# Reading an aspartate, a tyrosine and a greasy helix: a minibinder on a winged helix-turn-helix protein

The most distinctive residue of this site is an aspartate at the start of a strand. It carries a negative charge, a tyrosine sits right beside it, and a helix lined with hydrophobic side chains runs nearby. A binder here has to satisfy a charge and cover grease at the same time.

The target is a winged helix-turn-helix domain-containing protein from Rhodococcus, a member of a family best known for binding DNA. The binder is a 63-residue minibinder. Structures and outcomes alike are computed here; none has been measured.

Target sequence: MSTIVAIGAKSEFLRYLHESLGDLGHTLVLSAPGENARRAVAAQHPEVILLDWMSVDRAAMGQLEQLRAWTEAPVVVLSDDDEVSAMVMAFDHGAYDYMIKPCAIDELAARVRAAQRRRAPRRTCSHVVETASFSVDLGTRSVTKNGREVRLTATEWKLLEVLIRQRGVTVSWRTLLCAVWGPTYANEVHYVRIYLHRLRQKLERDPYRPRHLLTQSRRGYRFEL

Starting design: MSPRRRRLRELFTQIALALLDNGYTEDEAHAWFRARVVPPGSPHADLRGDADEVIRAVYEAAR

Computed backbone of the complex, before any changes:
Amino acid sequence: MSTIVAIGAKSEFLRYLHESLGDLGHTLVLSAPGENARRAVAAQHPEVILLDWMSVDRAAMGQLEQLRAWTEAPVVVLSDDDEVSAMVMAFDHGAYDYMIKPCAIDELAARVRAAQRRRAPRRTCSHVVETASFSVDLGTRSVTKNGREVRLTATEWKLLEVLIRQRGVTVSWRTLLCAVWGPTYANEVHYVRIYLHRLRQKLERDPYRPRHLLTQSRRGYRFEL
Amino acid sequence: MSPRRRRLRELFTQIALALLDNGYTEDEAHAWFRARVVPPGSPHADLRGDADEVIRAVYEAAR
Repeated sequence: MSTIVAIGAKSEFLRYLHESLGDLGHTLVLSAPGENARRAVAAQHPEVILLDWMSVDRAAMGQLEQLRAWTEAPVVVLSDDDEVSAMVMAFDHGAYDYMIKPCAIDELAARVRAAQRRRAPRRTCSHVVETASFSVDLGTRSVTKNGREVRLTATEWKLLEVLIRQRGVTVSWRTLLCAVWGPTYANEVHYVRIYLHRLRQKLERDPYRPRHLLTQSRRGYRFEL
Repeated sequence: MSPRRRRLRELFTQIALALLDNGYTEDEAHAWFRARVVPPGSPHADLRGDADEVIRAVYEAAR
């Protein structure tokens, strides 16, 4: 039995979804946001959640984050907002899909069926490295923090890349110097220190208490997830 | 490249990565963008080629 919880303010749109998806054989349970939604999710164990956004703001992001904390069920966001940044924000906060209202009921049903086939969030990309503070894509050579690109110099990128490819392993400062600046610079330890500090300033939540770009006293440096 | 185009390509990359992570095929990602991001007549319709390039790059990198 496929059960869908639809969360949002009481509206003609949600009643339309209830009727239309019901006609297609889905069991839809409508819920207000907040505590009502938490109880509905806990009681119904839905296979998919539809989250009807009235606006894309901090409260909307909070709803999505709360759902991610309560359940592994995929969340399809329904929104009037067609700005690309709104879509990015939804995905960054854990949405499975983002659909612009009004949407054809057949298209929505197809997206619901696709989401139902997903049992757990995928951790798929061997080229993407996620941390609590930032995300690195080795394939596109890009770094994002708080949903926005962080610009790195070529040298900063090379240093980060070497550390990430050796994540969990201490890389000596000499190895880092050779890999990033070449063998001529293998004794110029201050270059690694300068650039590591720059990376921490750009990427760590607190550059003076790093969680990911770690110093291993007298040995070198290590990247941790 | 214009600042607008550069910014939008960055956002497209983030969406394409999310679709990849959520199990969308490359073809499904192209359809997704054409329906929601770069449909005809939209403010970003001129960037359909950019979206295609970004999607291809993301999926190629994931091989």

The aspartate is the target's Asp97, and its neighbor is Tyr96. In the starting model, three binder residues reach Asp97: Tyr24 and Trp32 by hydrogen bonds, and Arg36 by a salt bridge. Helix 1 of the binder lies along the target's Val84, Met87, Val88 and Phe91. Each mutant below is compared with the reference, meaning the best design so far.

## The loop and the end of helix 1

What does a hydroxyl do beside Asp97? The first mutant is Y24F, in the loop after helix 1. Tyr24 packs against the target's Tyr96 and hydrogen-bonds to Asp97.

Result: the edit is computed to be favorable, and Y24F joins the reference. Phe24 keeps its place on Tyr96 and gains contact with Arg111, while the binder shifts slightly in its pose. The likely reason is that phenylalanine has no hydroxyl to strip of water when it is buried.

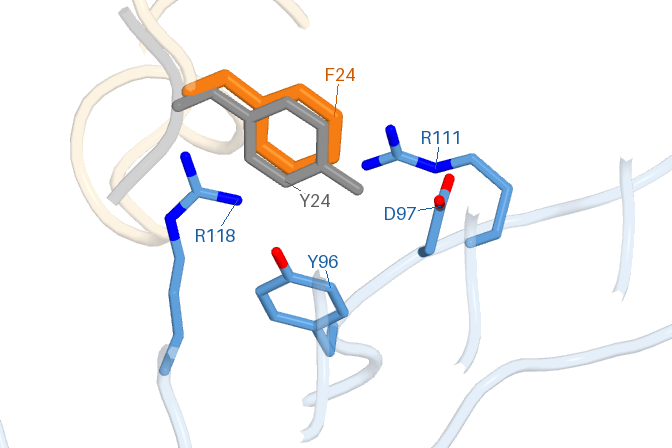
Y24F in close-up, with the old side chain in gray, the new one in orange and the target's Tyr96, Asp97, Arg111 and Arg118 in blue. Here and below, any dashes link polar atoms that lie close in one sampled model; only those that persist from model to model count as bonds in the text.

Does a charge matter where it touches nothing? D21A removes an acidic side chain near the end of helix 1. Asp21 has no steady contact with the target.

Result: predicted binding is greatly reduced, and the reference stays as it was. The model no longer settles on a trustworthy placement for the binder, so there are no new contacts to read. The old contacts do not explain the loss either.

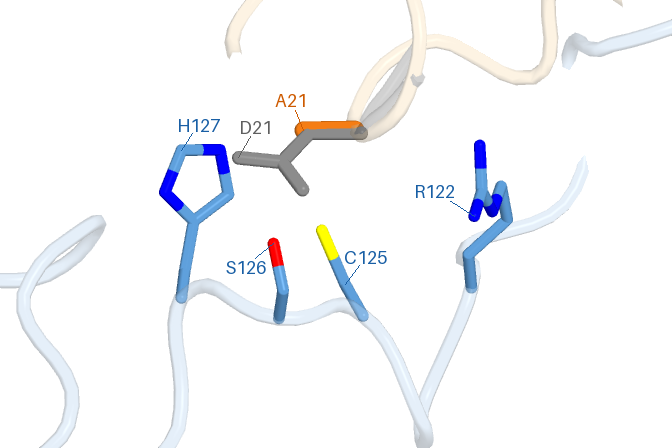
D21A laid onto the earlier design's pose, with the target's Arg122, Cys125, Ser126 and His127.

## The valine patch and the arginine beside it

Can a charged residue sit over valines? L11E/V37I changes both helices at once. Leu11, on helix 1, packs on Val84 and Val88. Val37, on helix 2, only grazes Val84 and Met87.

Result: the modelled interface improves, and both edits are carried forward. Glu11 still lies against Val84 and Val88 and adds Ser85. Ile37 now packs firmly on Val84 and Met87, though Ile15 loses its contact with Met87 as the pose shifts. The larger isoleucine probably fills space that valine left open, but the pair was tested together, so neither edit can claim the gain.

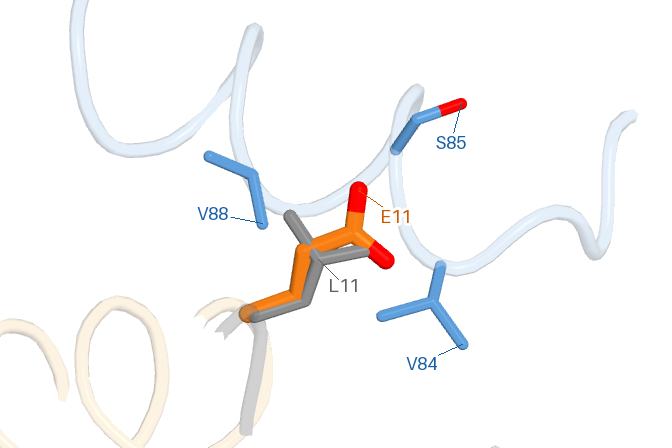
L11E in close-up, with the target's Val84, Ser85 and Val88.

Could a large aromatic replace the arginine on helix 2? The edit is R36W. In the reference, Arg36 forms a salt bridge with Asp97, its side chain hydrogen-bonds to the backbone of Tyr98, and it packs on Ile100. It also sits close to Arg111, a like charge.

Result: the mutant scores far below the reference, which is kept. Trp36 packs on Met99, Ile100 and Arg111, but the salt bridge and the hydrogen bond are gone, and Phe24 loses Arg111. Tryptophan is uncharged, so it probably cannot repay what Asp97 loses.

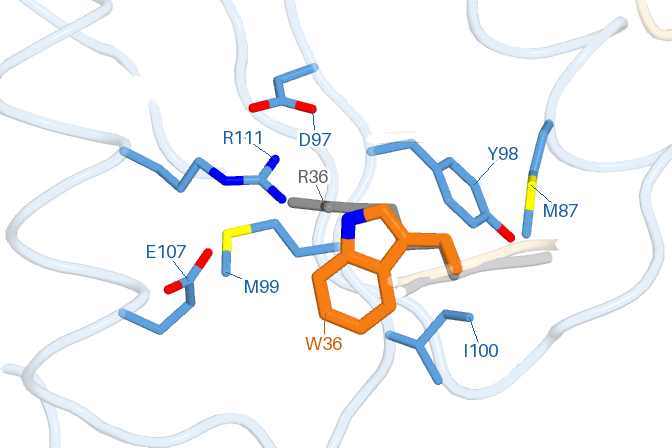
R36W in close-up, with the target's Met87, Asp97, Tyr98, Met99, Ile100, Glu107 and Arg111.

## Position 11 over Val84 and Val88

If the patch is hydrophobic, would an aromatic suit it better than an acid? E11F tests this directly. Glu11 rests on Val84, Ser85 and Val88.

Result: the edit is predicted to be very harmful, and Glu11 stays. No reliable arrangement of the two chains emerges, so Phe11 has no contacts to describe. Bulk may be the trouble, since the starting design carried a hydrophobic but smaller leucine here.

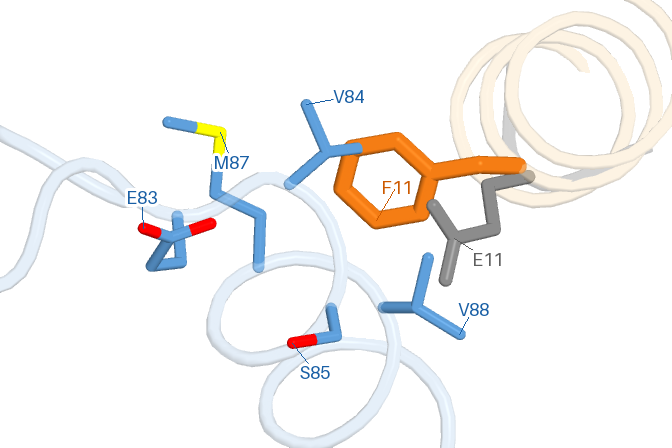
E11F laid onto the earlier design's pose, with the target's Glu83, Val84, Ser85, Met87 and Val88.

Would tyrosine, with its polar tip, do better if a neighbor changes too? The mutant is L8F/E11Y. Leu8 packs on Val84, one turn of helix before Glu11 with its contacts to Val84, Ser85 and Val88.

Result: predicted binding falls sharply, and the reference is unchanged. Again the model finds no dependable pose. Two larger rings may crowd the valines, although the pair does not show which one does the damage.

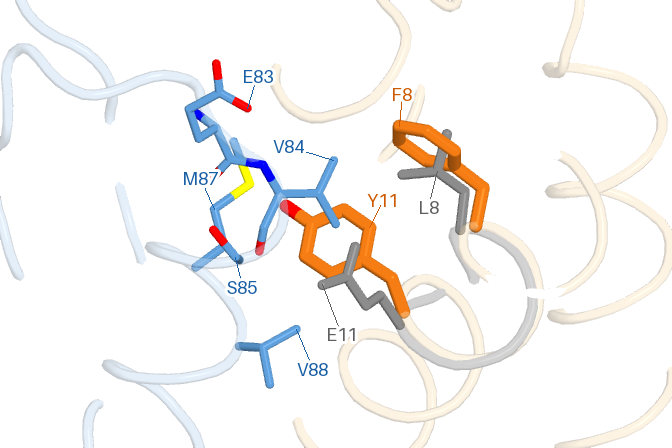
L8F/E11Y laid onto the earlier design's pose, with the target's Glu83, Val84, Ser85, Met87 and Val88.

## From Phe91 to Asp97

How much does the tryptophan on helix 2 depend on being more than a ring? Q14L/W32F puts this to the test along with a change on helix 1. Gln14 packs on Val88. Trp32 packs on Met87 and Phe91 and hydrogen-bonds to Asp97.

Result: the modelled interface deteriorates badly, so neither edit is kept. The predicted pose is too uncertain to read. Phenylalanine cannot make Trp32's hydrogen bond to Asp97, which may contribute, but Q14L came along and the two effects cannot be separated.

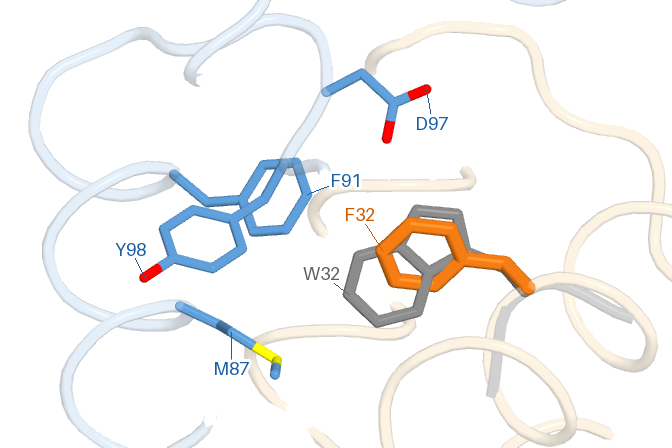
W32F laid onto the earlier design's pose, with the target's Met87, Phe91, Asp97 and Tyr98.

What if two earlier edits are reversed in the present reference? F24Y/I37V restores the starting residues at both positions. Phe24 packs on Tyr96, Asp97 and Arg111, and Ile37 on Val84 and Met87.

Result: the pair is computed to be unfavorable, and Phe24 and Ile37 remain. Tyr24 hydrogen-bonds to Asp97 and Arg111 but no longer packs on Tyr96. Val37 keeps Met87 and loses Val84, as expected of a shorter side chain. Ile15 regains Met87, yet Arg36 loses its salt bridge with Asp97 in the shifted pose. The blame cannot be divided between the edits.

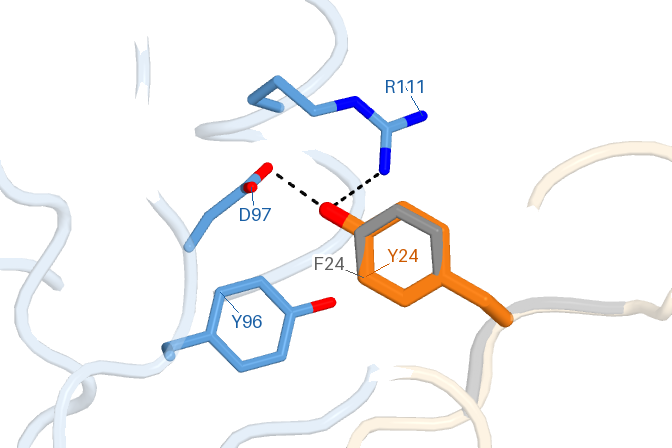
F24Y with the old binder laid onto the new pose, and the target's Tyr96, Asp97 and Arg111.

## The outer face of helix 1 and the edge of helix 2

Can residues that touch nothing still count? E10R/D21A changes two acidic positions on helix 1, and neither Glu10 nor Asp21 has a steady target contact. D21A has been seen alone, in an earlier reference.

Result: the mutant scores above the reference and replaces it. Arg10 and Ala21 make no steady contacts either, so the interface does not explain the gain. Because the background has also changed since D21A was tried alone, the improvement cannot be pinned on E10R.

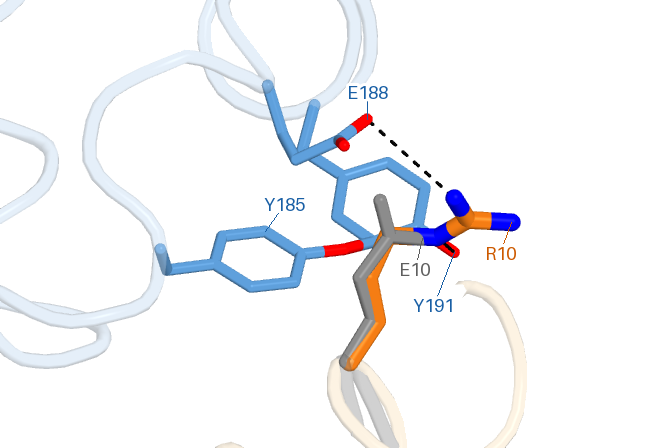
E10R with the old binder laid onto the new pose, and the target's Tyr185, Glu188 and Tyr191.

Is any hydrophobic side chain of similar size good enough at position 37? I37M swaps a branched side chain for a flexible, unbranched one. Ile37 packs on Val84 and Met87.

Result: predicted binding is reduced, and Ile37 stays. Met37 packs on the same two residues, so the contacts do not account for the drop.

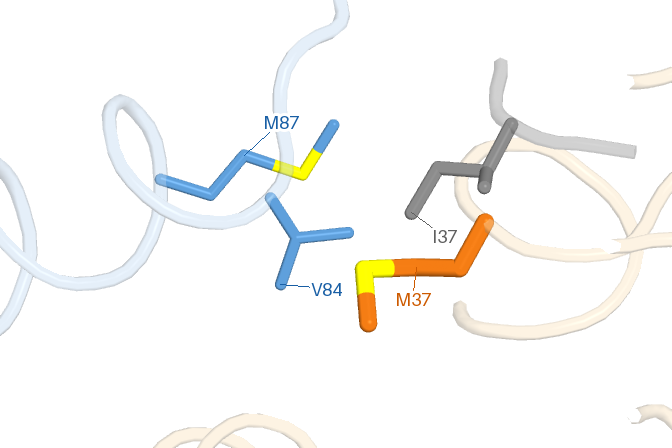
I37M in close-up, with the target's Val84 and Met87.

What happens when a leucine outside the contact surface becomes charged? The edit is L17R, on helix 1. Leu17 has no steady contact with the target.

Result: predicted binding is essentially unchanged, and the reference keeps its leucine. Arg17 makes no steady contact either, although the pose moves a little. A position that does not touch the target plausibly has little say in the outcome.

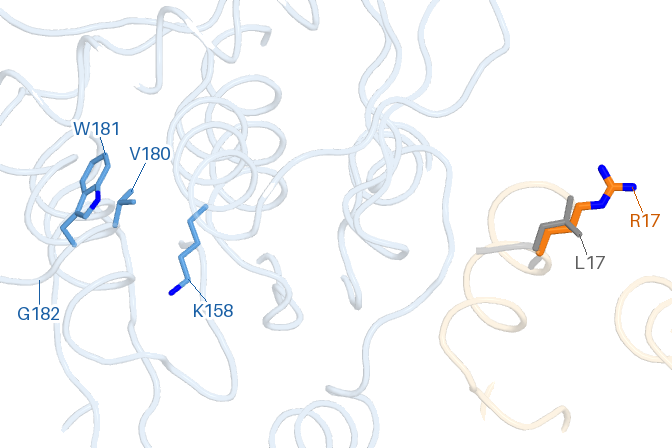
L17R in close-up, with the target's Lys158, Val180, Trp181 and Gly182.

And a small polar residue at the same place? L17T replaces the same non-contacting leucine with threonine.

Result: the edit is predicted to be harmless but no gain, so Leu17 remains. Thr17 also stays clear of steady contact, again with a small shift in pose, which fits the same reading.

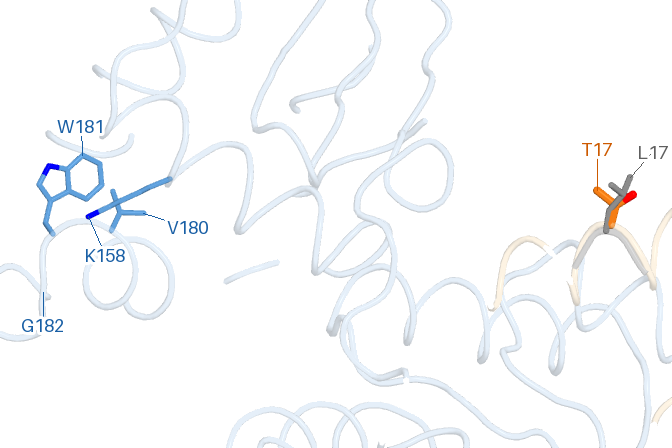
L17T in close-up, with the target's Lys158, Val180, Trp181 and Gly182.

## The polar anchors and the face toward Phe91

Can a polar but neutral side chain stand in for Arg36? The edit is R36Q. Arg36 now bridges to both Asp97 and Glu107, hydrogen-bonds to the backbone of Tyr98 and packs on Ile100, still near Arg111.

Result: the mutant lands far below the reference, and Arg36 is retained. The model offers no pose worth interpreting. Glutamine can hydrogen-bond but has no charge, so the loss of both salt bridges is a reasonable suspect.

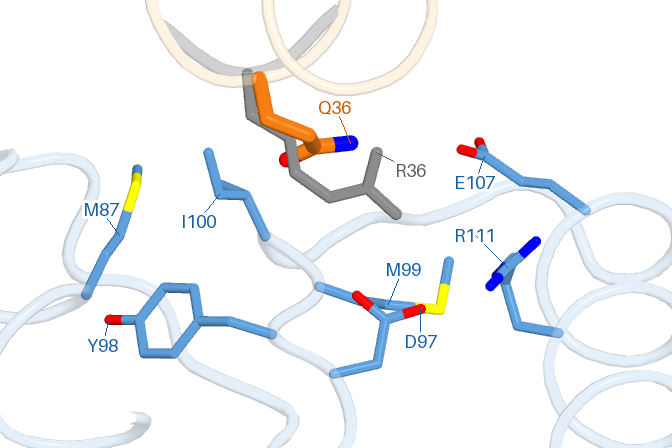
R36Q laid onto the earlier design's pose, with the target's Met87, Asp97, Tyr98, Met99, Ile100, Glu107 and Arg111.

What if grease and charge trade places around Tyr96? N22M/W32R alters both helices. The side chain of Asn22 hydrogen-bonds to the backbone of Ala95 and Tyr96 and packs on Tyr96. Trp32 covers Met87 and Phe91 and hydrogen-bonds to Asp97.

Result: this pair is computed to be strongly unfavorable, and the reference holds. No confident placement survives. Methionine's side chain is a poor replacement for asparagine's hydrogen bonds, and arginine lacks an aromatic ring, but either edit could be responsible.

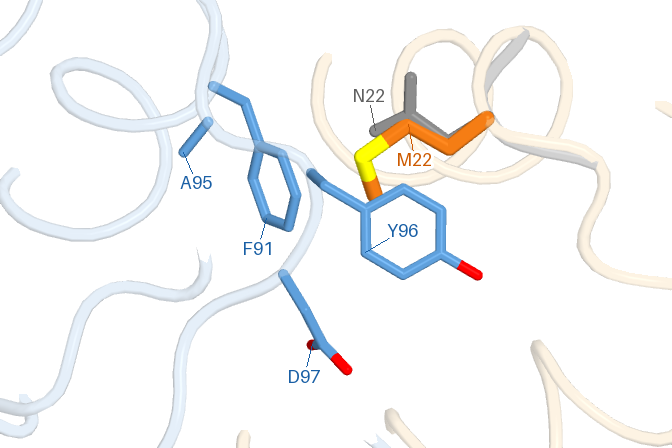
N22M laid onto the earlier design's pose, with the target's Phe91, Ala95, Tyr96 and Asp97.

Could Trp36 work with a larger neighbor? R36W/I37F replaces Arg36, with its two salt bridges, and Ile37, which packs on Val84 and Met87.

Result: predicted binding is severely reduced, and both original residues stay. The model cannot place the binder with confidence. Losing the charge at position 36 is again a likely factor, while the share due to Phe37 is unknown.

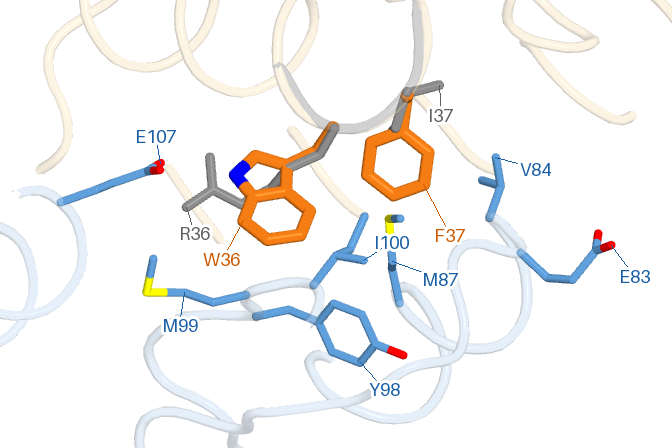
R36W/I37F laid onto the earlier design's pose, with the target's Glu83, Val84, Met87, Tyr98, Met99, Ile100 and Glu107.

How tightly must helix 1 fill the space near Phe91? I15V trims one carbon from a side chain that packs on Val88 and Phe91.

Result: the outcome is about level with the reference, which is kept. Val15 only brushes Val84, Met87, Val88 and Phe91 after a small shift. Both side chains are compact and hydrophobic, which may be why the change costs so little.

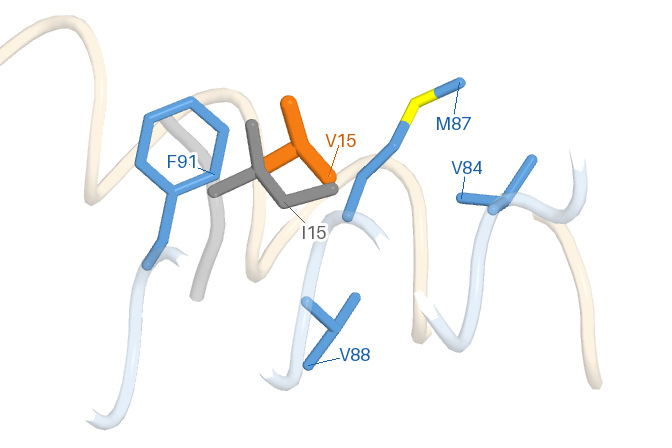
I15V in close-up, with the target's Val84, Met87, Val88 and Phe91.

The overall best is the E10R/D21A mutant, which also carries Y24F and L11E/V37I. It is predicted to be far better than the starting design, with a confident modelled interface.

Final design: MSPRRRRLRREFTQIALALLANGFTEDEAHAWFRARIVPPGSPHADLRGDADEVIRAVYEAAR

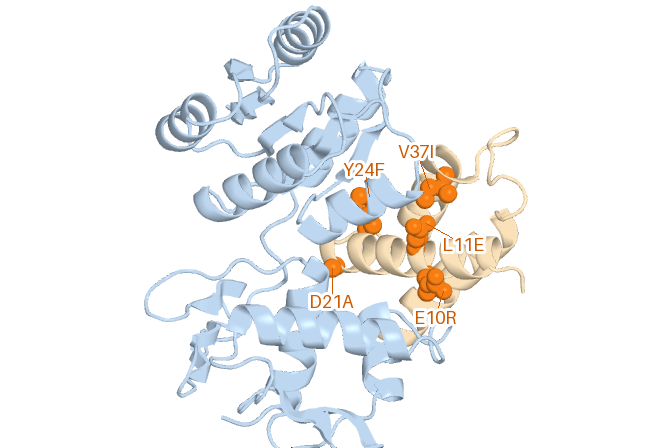
The whole final complex, with the target in pale blue, the binder in pale orange and the side chains that differ from the start as orange spheres.

## What this target wants from a binder

The predictions favor a positive charge facing Asp97 and Glu107. Arg36 fills that role, and neither tryptophan nor glutamine replaces it. Nearby, they favor phenylalanine over tyrosine at position 24, against Tyr96 and Arg111. Trp32 and Asn22 look important for joining packing to hydrogen bonds, but both were changed only in pairs, so their individual weight stays open.

Along Val84, Met87, Val88 and Phe91, the site favors compact side chains. Isoleucine is preferred to methionine at position 37, and probably to valine and phenylalanine, which were tried only alongside other edits. Position 15 accepts isoleucine or valine. At position 11, glutamate serves well and phenylalanine is best avoided; tyrosine also did badly, but together with L8F.

Away from the contacts, position 17 is tolerant. Positions 10 and 21 are a caution: D21A fared badly alone and well with E10R in a later reference, so a residue that touches nothing is not always free to change.